The target is a minor tail protein from Caudoviricetes, the tailed bacteriophages, and the sequence used here may be just one domain of it. The site spans several strands and their adjoining loops, where exposed leucine, proline and tyrosine side chains lie among acidic and basic ones. The binder is a nanobody (VHH) of 116 residues.

Target sequence: MIDAVTASLLNGDHIGHIIEFDWLFPASLVKARVSGELREIHHASEGYVDVWLSNSASGEKEEFSIYVGKKVDVHT

Starting nanobody: EVQLVESGGGLVQPGRSLTLSCAASGFTVILRDTGWYRQAPGKQRELVAAILPKKIYYADSVKGRFTISRDNAKNSIYLQMNSLRPEDTALYYCAAYDSVIDEFYWGQGTQVTVSS

Backbone model:
């Protein structure tokens, strides 16, 4: 099951789930699909949400800052 | 009706400085990836600088010379260009990307010419 939420609605119930969202590389304008296990969330007053993603095969995390209105797909 | 309007271009001598401005309307710059791109005659458009959440990106050719900034109160982005070189001659475009609707917005461009 995949549920779409806006980034502002990410919360503790989503921790441990795989999330996916689109990402744009500004130099090439190439669009990518980012996917990973949600490990941490920080809600900021600056109009974006910080998320830390990992893969179960690694303990390392990748940080992304995404705008509050961005669509995020959550695997449930 | 989304608009991006660039200004501040012109003819300058090598080694001089210039500030480009981009006034946005119809959307809020703080909620979008924004940036400056340029295109010289016979060349492909290239990124100059971009503002993302918590990150600013510069093309290698302009690092240390150009500075991108944003004024949220004026809904504007700027490009400070120092130590200009003839190879910086190009049409400079302000751009924004709305990731919610997957839409790019481009200005009309402002010409920068660096020549003796």
């Amino acid at each position: 099951m995949i549920d779409a939420v806006t980034a502002s609605l990410l919360n503790g119930d989503h921790i441990g789930h795989i999330i996916e969202f689109d990402w744009l590389f500004p130099a090439s304008l190439v669009k990518a699909r980012v996917s990973g296990e949600l490990r941490e969330i920080h809600h900021a007053s600056e109009g974006y949400v910080d998320v830390w993603l990992s893969n179960s095969a690694s303990g390392e995390k990748e940080e992304f800052s995404i705008y509050v209105g961005k669509k995020v797909d959550v695997h449930t | 009706e989304v608009q991006l309007v660039e200004s501040g271009g012109g003819l300058v001598q090598p080694g001089r400085s210039l500030t480009l401005s981009c006034a946005a309307s119809g959307f809020t710059v703080i909620l979008r990836d924004t940036g400056w791109y340029r295109q010289a005659p016979g060349k492909q458009r290239e990124l100059v600088a971009a503002i993302l959440p918590k990150k600013i990106y510069y093309a290698d050719s302009v690092k240390g010379r150009f500075t991108i900034s944003r004024d949220n109160a004026k809904n504007s982005i700027y490009l400070q260009m120092n130590s200009l070189r003839p190879e910086d001659t190009a049409l400079y475009y302000c751009a924004a990307y709305d990731s919610v609707i997957d839409e790019f917005y481009w200005g009309q461009g402002t010409q920068v010419t660096v020549s003796s």

All structures and effects on binding here are a prediction model's presumably sensible estimates, and none is a measurement. Residues are numbered sequentially along each chain, not by an antibody scheme. Each variant is made from and compared with the parent, meaning the best design so far.

## Variant 1: position 100

With glutamate in place of Val100 in CDR3, predicted binding is essentially unchanged. The valine rests against target Gly69, which the glutamate only grazes. Elsewhere, binder Asp33 loses a backbone hydrogen bond to target Tyr67, and some packing on target Pro26 and Ala27 disappears, apparently at little cost. The edit is not kept.

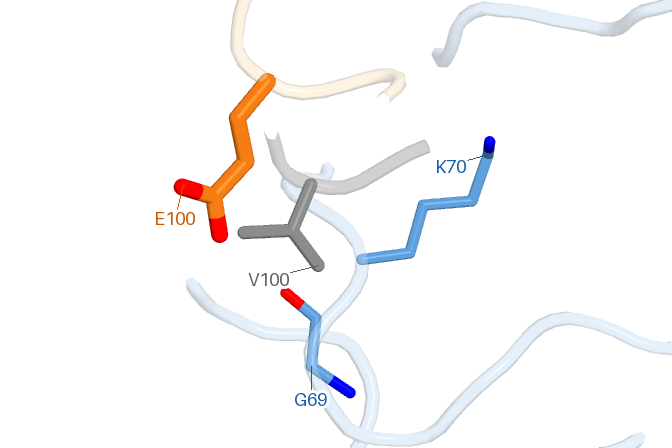
Glutamate (orange) in place of binder Val100 (gray), with target Gly69 and Lys70 in blue. In every panel, a dashed line is a polar contact in that particular model; a bond that most other predictions lack is treated as absent in the text.

## Variant 2: position 102

Tyrosine in place of Asp102 in CDR3 leaves predicted affinity about the same. The aspartate forms a salt bridge with target Lys31. The tyrosine instead makes a backbone hydrogen bond with that lysine and lies against target Asp22, which also gains a hydrogen bond from binder Tyr97. Binder Asp33 stops hydrogen bonding to target Tyr67. Gains and losses may cancel, and the parent stays.

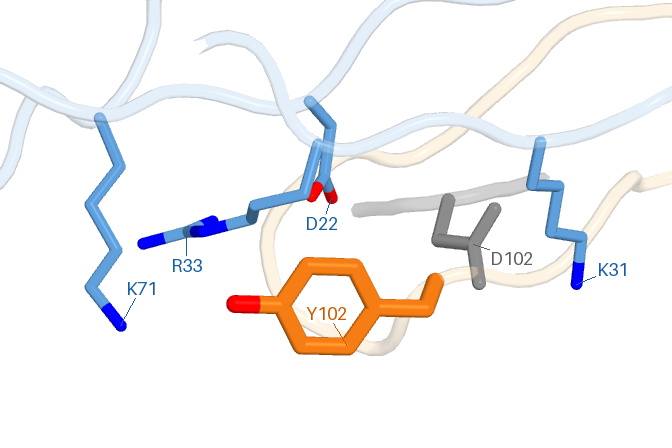
Tyrosine in place of binder Asp102, with target Asp22, Lys31, Arg33 and Lys71.

## Variant 3: positions 32 and 97

Lysine in place of Arg32 in CDR1, together with valine in place of Tyr97 in CDR3, is expected to reduce affinity. In the parent, Arg32 makes a backbone hydrogen bond with target Tyr67, and Tyr97 lies against target Leu24. The model cannot place this variant reliably, so there are no new contacts to read. Neither edit can be blamed alone, and both are dropped.

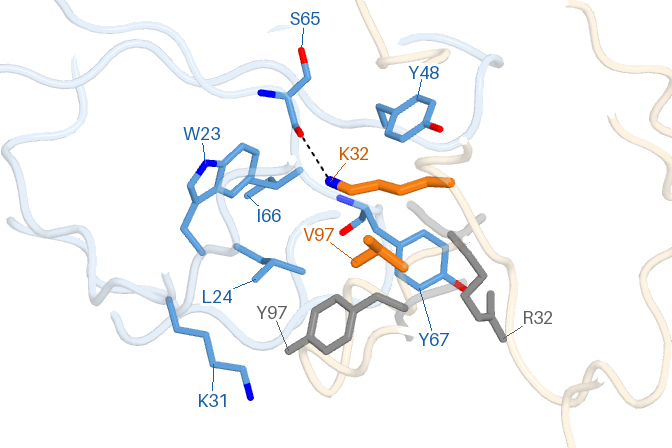
Lysine in place of binder Arg32 and valine in place of binder Tyr97, with target residues including Leu24, Lys31 and Tyr67.

## Variant 4: position 52

Methionine in place of Leu52 in CDR2 makes little difference to computed binding. The longer, more flexible side chain keeps the contact with target Pro26 and also reaches target Trp23. Further packing appears elsewhere, but binder Asp33 loses its hydrogen bonding to target Tyr67. Touching more of the target brings no net benefit here, so leucine stays.

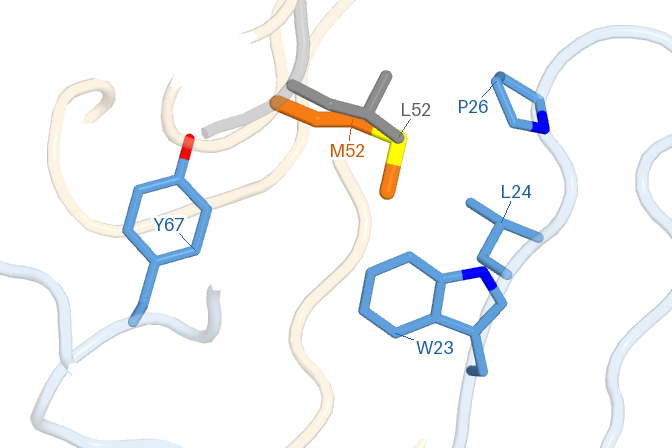
Methionine in place of binder Leu52, with target Trp23, Leu24, Pro26 and Tyr67.

## Variant 5: position 97

With methionine in place of Tyr97, the nanobody is less likely to bind, by the model. The tyrosine lies against target Leu24, whereas the variant has no dependable docked position. This single edit shows that position 97 is sensitive, and suggests that being hydrophobic is not enough for a side chain there. Tyrosine is retained.

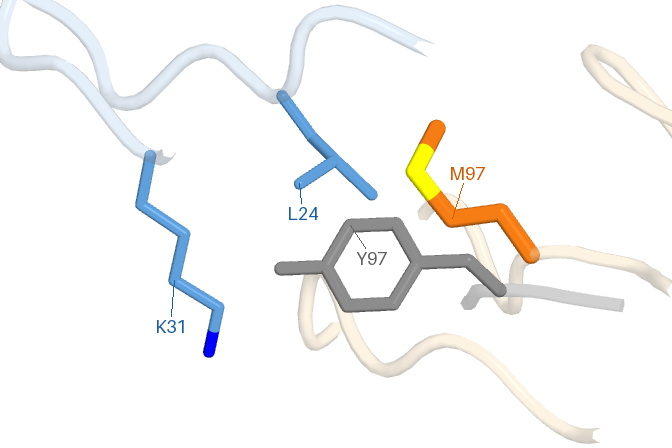
Methionine in place of binder Tyr97, with target Leu24 and Lys31.

## Variant 6: position 104

Alanine in place of Phe104 in CDR3 makes computed binding go down. The phenylalanine ring covers target Leu24 and Leu29, and without it the model finds no convincing arrangement of the complex. A methyl group is probably too small to shield these leucines from water. The parent keeps its phenylalanine.

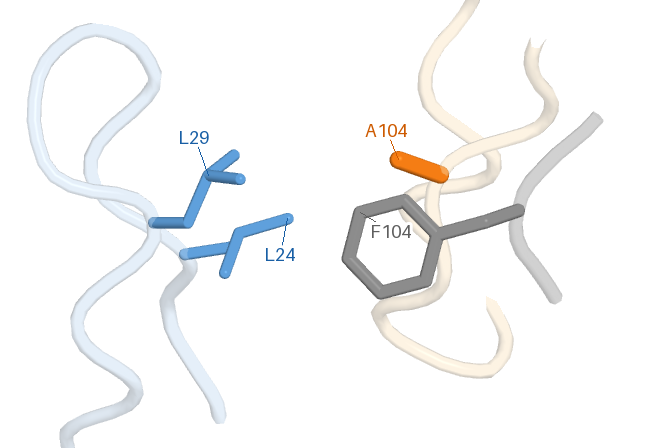
Alanine in place of binder Phe104, with target Leu24 and Leu29.

## Variant 7: positions 30 and 31

With lysine in place of Ile30 and glycine in place of Leu31, both in CDR1, predicted affinity increases. The isoleucine only brushes target Glu46 and Tyr67, while the lysine settles against target Glu46 and Gly47. The leucine had rested on Gly47, and the glycine makes only light contact in that area. Target Tyr67 trades its hydrogen bonds with binder Asp33 and a backbone bond with binder Arg32 for packing and a new hydrogen bond with Arg32.

A positive side chain plausibly suits this acidic loop, and glycine may give it room, but their contributions are not separated. Both edits are carried forward.

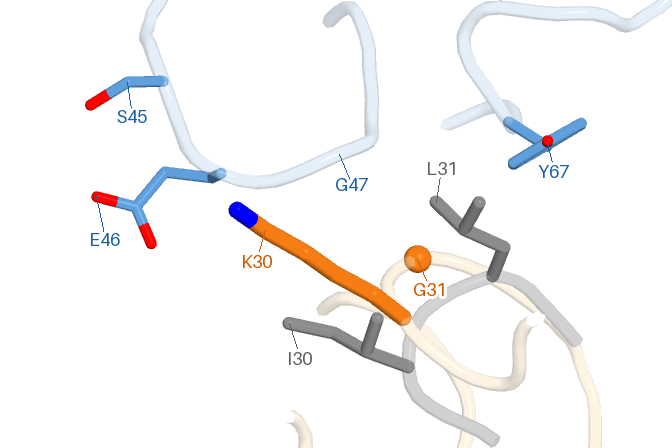
Lysine in place of binder Ile30 and glycine in place of binder Leu31, with target Ser45, Glu46, Gly47 and Tyr67.

## Variant 8: position 100

On the new parent, glutamate in place of Val100 leaves predicted binding unchanged. The valine now touches target Tyr67 as well as Gly69, while the glutamate just skims Gly69. Binder Asp102 gains a backbone hydrogen bond with target Lys31, and binder Trp106 loses contact with target Leu29. The valine's packing again seems dispensable, but the edit is not adopted.

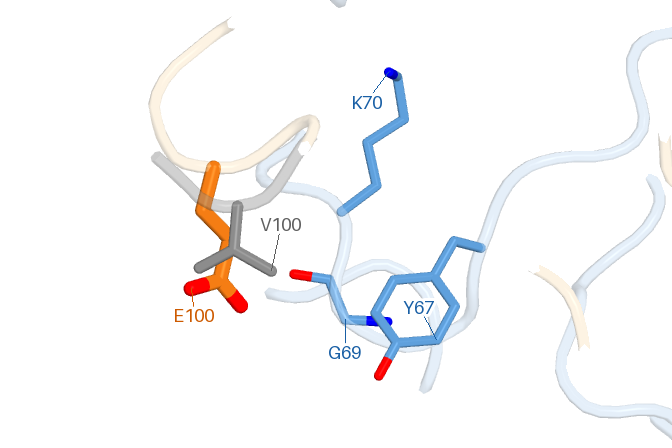
Glutamate in place of binder Val100, with target Tyr67, Gly69 and Lys70.

## Variant 9: positions 54 and 97

With threonine in place of Lys54 in CDR2 and leucine in place of Tyr97, computed binding holds about level. The threonine keeps the lysine's packing against target Tyr48 and Ser65, but exchanges salt bridges with target Asp50 and Glu63 for a hydrogen bond to Ser65. The leucine preserves the contact with target Leu24, and binder Asp102 moves its salt bridge from target Lys31 to Lys70. Each edit may be tolerated, or one may offset the other. Neither is kept.

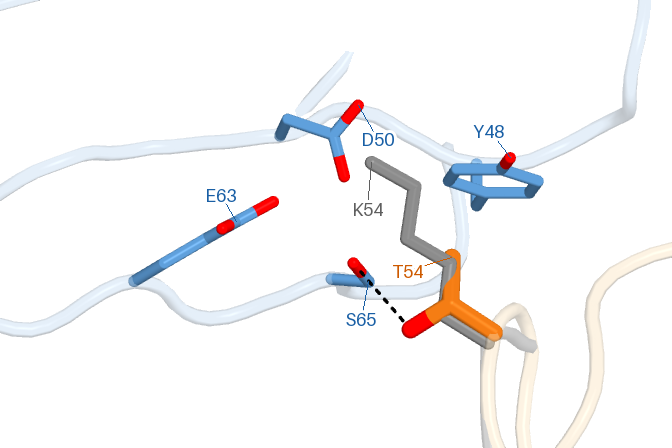
Threonine in place of binder Lys54, with target Tyr48, Asp50, Glu63 and Ser65.

## Variant 10: position 102

Asparagine in place of Asp102 is expected to enhance affinity. The aspartate's salt bridge with target Lys31 gives way to packing against target Asp22 and Trp23 and hydrogen bonds to the backbone of target Trp23 and Leu24. Binder Glu103 takes over the salt bridge, and binder Tyr97 gains a hydrogen bond to target Lys70, although CDR1 and CDR2 lose some packing.

Unlike a carboxylate, the neutral amide can donate hydrogen bonds and is not repelled by target Asp22, which probably lets it lie along this strand. The edit joins the parent.

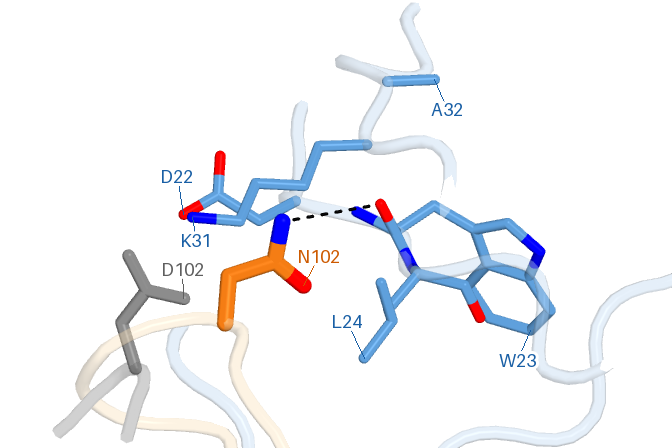
Asparagine in place of binder Asp102, with target Asp22, Trp23, Leu24 and Lys31.

## Variant 11: position 97

With phenylalanine in place of Tyr97, predicted binding is reduced. The ring still meets target Leu24, but without the hydroxyl it cannot hydrogen bond to target Lys70. Binder Asn102 also loses its bond to the backbone of target Trp23. In this parent, the hydroxyl appears to support the polar contacts of CDR3, and tyrosine stays.

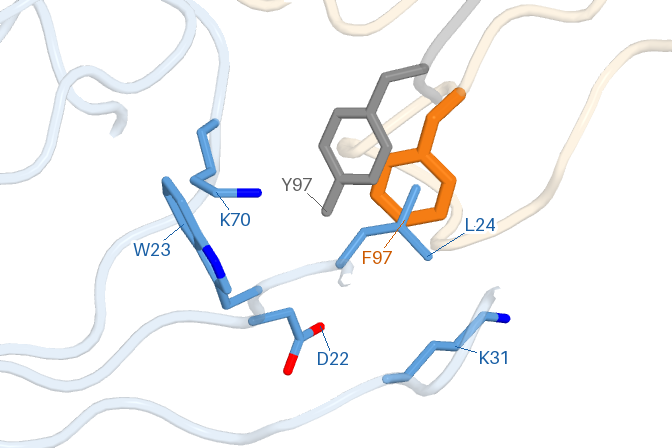
Phenylalanine in place of binder Tyr97, with target residues including Trp23, Leu24 and Lys70.

## Variant 12: positions 28 and 102

With tyrosine in place of Thr28 in CDR1 and methionine in place of Asn102, predicted affinity decreases sharply. The threonine lightly touches target Tyr67, and the tyrosine finds no lasting partner. The methionine still meets target Asp22 and makes a backbone hydrogen bond with target Lys31, but the asparagine's bonds to target Trp23 and Leu24 are gone. So are the links from binder Tyr97 to target Lys70 and from binder Glu103 to target Lys31.

Losing this network is a plausible cause, though the edit at position 28 may contribute. Both edits are discarded.

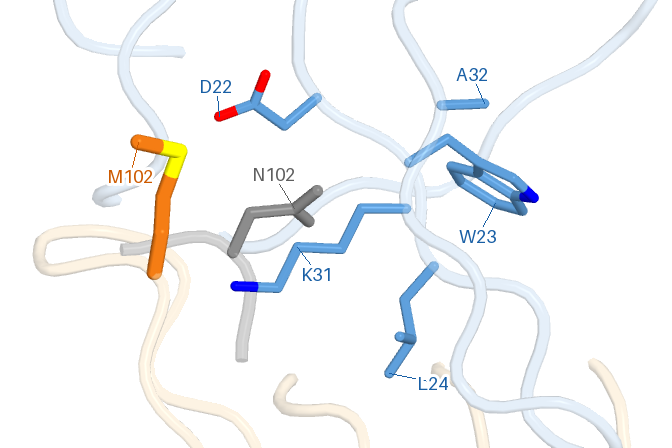
Methionine in place of binder Asn102, with target Asp22, Trp23, Leu24 and Lys31.

## Variant 13: position 53

Arginine in place of Pro53 in CDR2 makes the nanobody far less likely to bind, by the model. The proline sits against target Tyr48 and Ser65. The arginine keeps these contacts, reaches target Trp23 and Ile66, and hydrogen bonds to the Ser65 backbone. However, binder Lys30 loses its packing against target Glu46 and its hydrogen bond to the backbone of target Ser45. The bulky side chain may displace CDR1, or CDR2 may need proline's rigidity. Proline is retained.

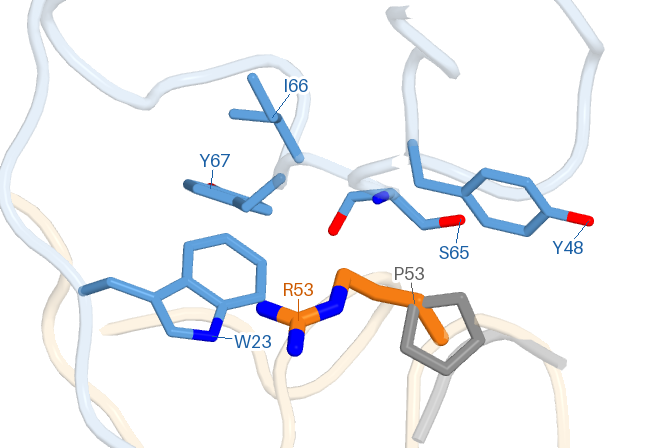
Arginine in place of binder Pro53, with target Trp23, Tyr48, Ser65 and Ile66.

## Variant 14: position 28

Arginine in place of Thr28 has no clear effect on predicted affinity. The threonine's glancing contact with target Tyr67 is lost, and the arginine makes no persistent contact of its own. The rest of the interface is undisturbed, as fits a position at its edge. The parent remains as it is.

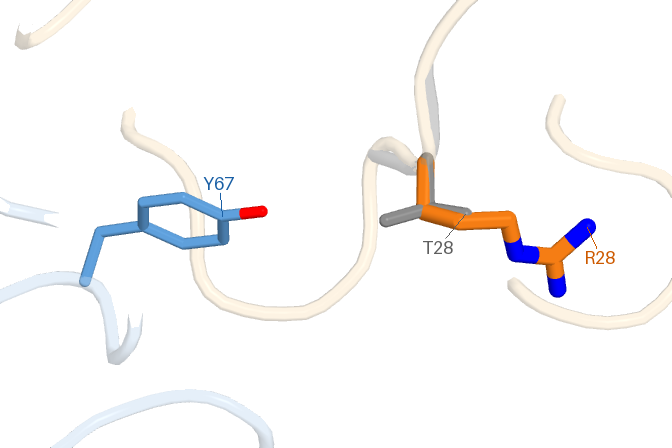
Arginine in place of binder Thr28, with target Tyr67.

## Variant 15: position 100

With glutamate in place of Val100, now on the parent carrying Asn102, computed binding goes up. Neither side chain keeps a steady hold on the target in this setting. The differences lie elsewhere: framework Leu47 of the binder meets target Pro26, and binder Pro53 gains a backbone hydrogen bond with target Tyr48. Local contacts do not explain the gain, which may be indirect. The edit is carried forward, and shows that a neutral result on one parent need not hold on another.

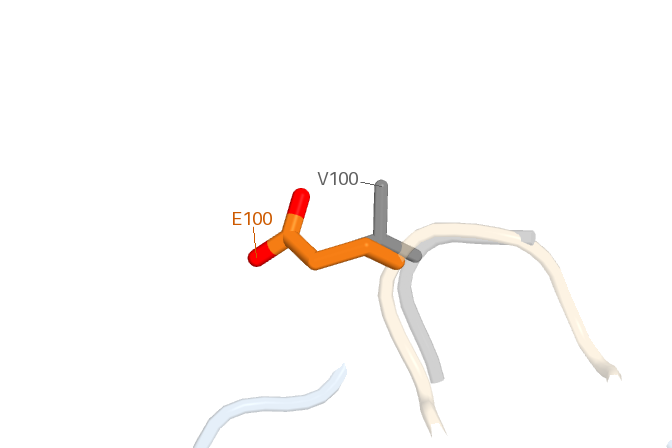
Glutamate in place of binder Val100, with no target residue near enough to be drawn.

## Variant 16: position 99

Aspartate in place of Ser99 in CDR3 is expected to reduce affinity. The serine rests against target Lys70, and the aspartate adds a salt bridge with it and contact with target Tyr67. Yet binder Tyr97 loses its hydrogen bond to that lysine, and the contacts just gained by binder Leu47 and Pro53 vanish. The aspartate may compete with Tyr97 for the same partner. Serine stays.

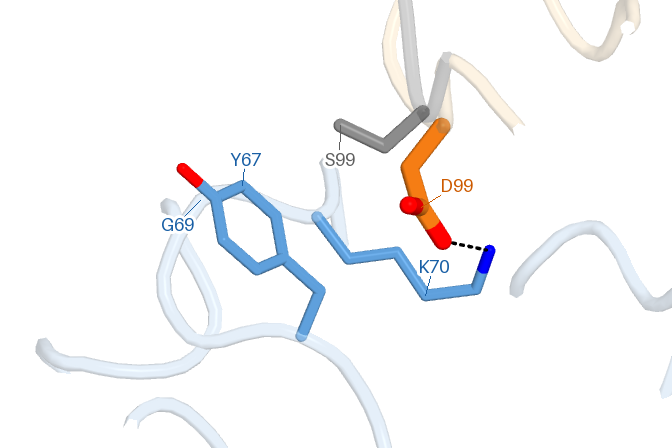
Aspartate in place of binder Ser99, with target Tyr67, Gly69 and Lys70.

## Variant 17: position 33

With tyrosine in place of Asp33 in CDR1, predicted binding is greatly reduced. The aspartate hardly reaches target Pro26, while the tyrosine presses against it. Despite some gains elsewhere, the binder's framework suffers: Tyr37 loses its hydrogen bond to the Pro26 backbone and its contact with target Leu29, and binder Leu47 comes off Pro26. The large ring probably crowds the framework away from this target loop. The edit is dropped.

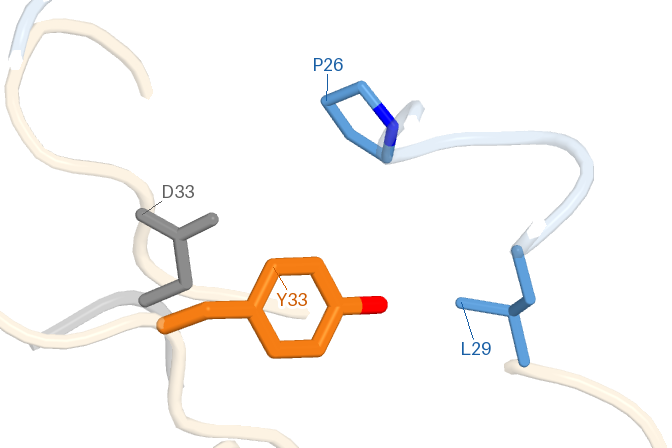
Tyrosine in place of binder Asp33, with target Pro26 and Leu29.

## The resulting design

The best design is variant 15, with lysine in place of Ile30, glycine in place of Leu31, glutamate in place of Val100 and asparagine in place of Asp102. Its predicted binding is greatly improved over the start, although the modelled interface is only moderately confident.

Final nanobody: EVQLVESGGGLVQPGRSLTLSCAASGFTVKGRDTGWYRQAPGKQRELVAAILPKKIYYADSVKGRFTISRDNAKNSIYLQMNSLRPEDTALYYCAAYDSEINEFYWGQGTQVTVSS

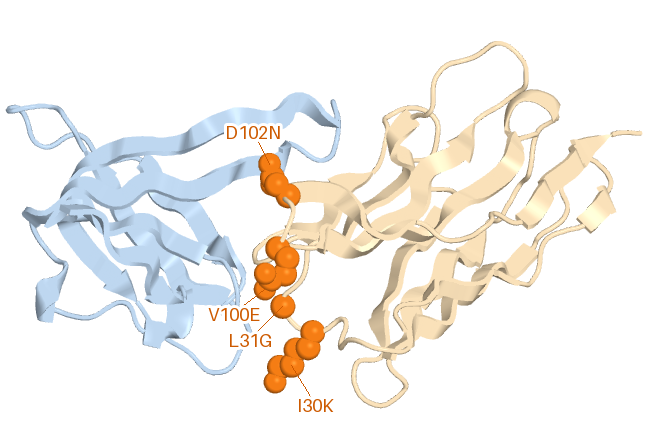
The whole final complex, with the target in pale blue, the binder in pale orange and the side chains that differ from the start as orange spheres.

## What this target wants

The predictions favor aromatic cover for target Leu24, Pro26 and Leu29, supplied by binder Phe104, Tyr97 and framework Tyr37, with help from Leu47. Beside this patch they favor a polar network: asparagine at binder position 102 bonding to the backbone of target Trp23, the hydroxyl of binder Tyr97 reaching target Lys70, and binder Glu103 pairing with target Lys31. With that network present, glutamate is preferred at position 100, for no evident local reason.

In CDR1, the model favors Lys30 together with Gly31 beside target Glu46, while binder Arg32 holds target Tyr67. In CDR2, it favors compact Pro53 against target Tyr48 and Ser65. Binder Lys54 pairs with target Asp50 and Glu63, though those salt bridges may be replaceable.

The predictions argue against bulky side chains at binder positions 33 and 53, a small one at 104, aspartate at 99, and methionine or phenylalanine at 97. Several of these add contacts of their own while disrupting others, so a new contact is best judged by what happens across the whole interface.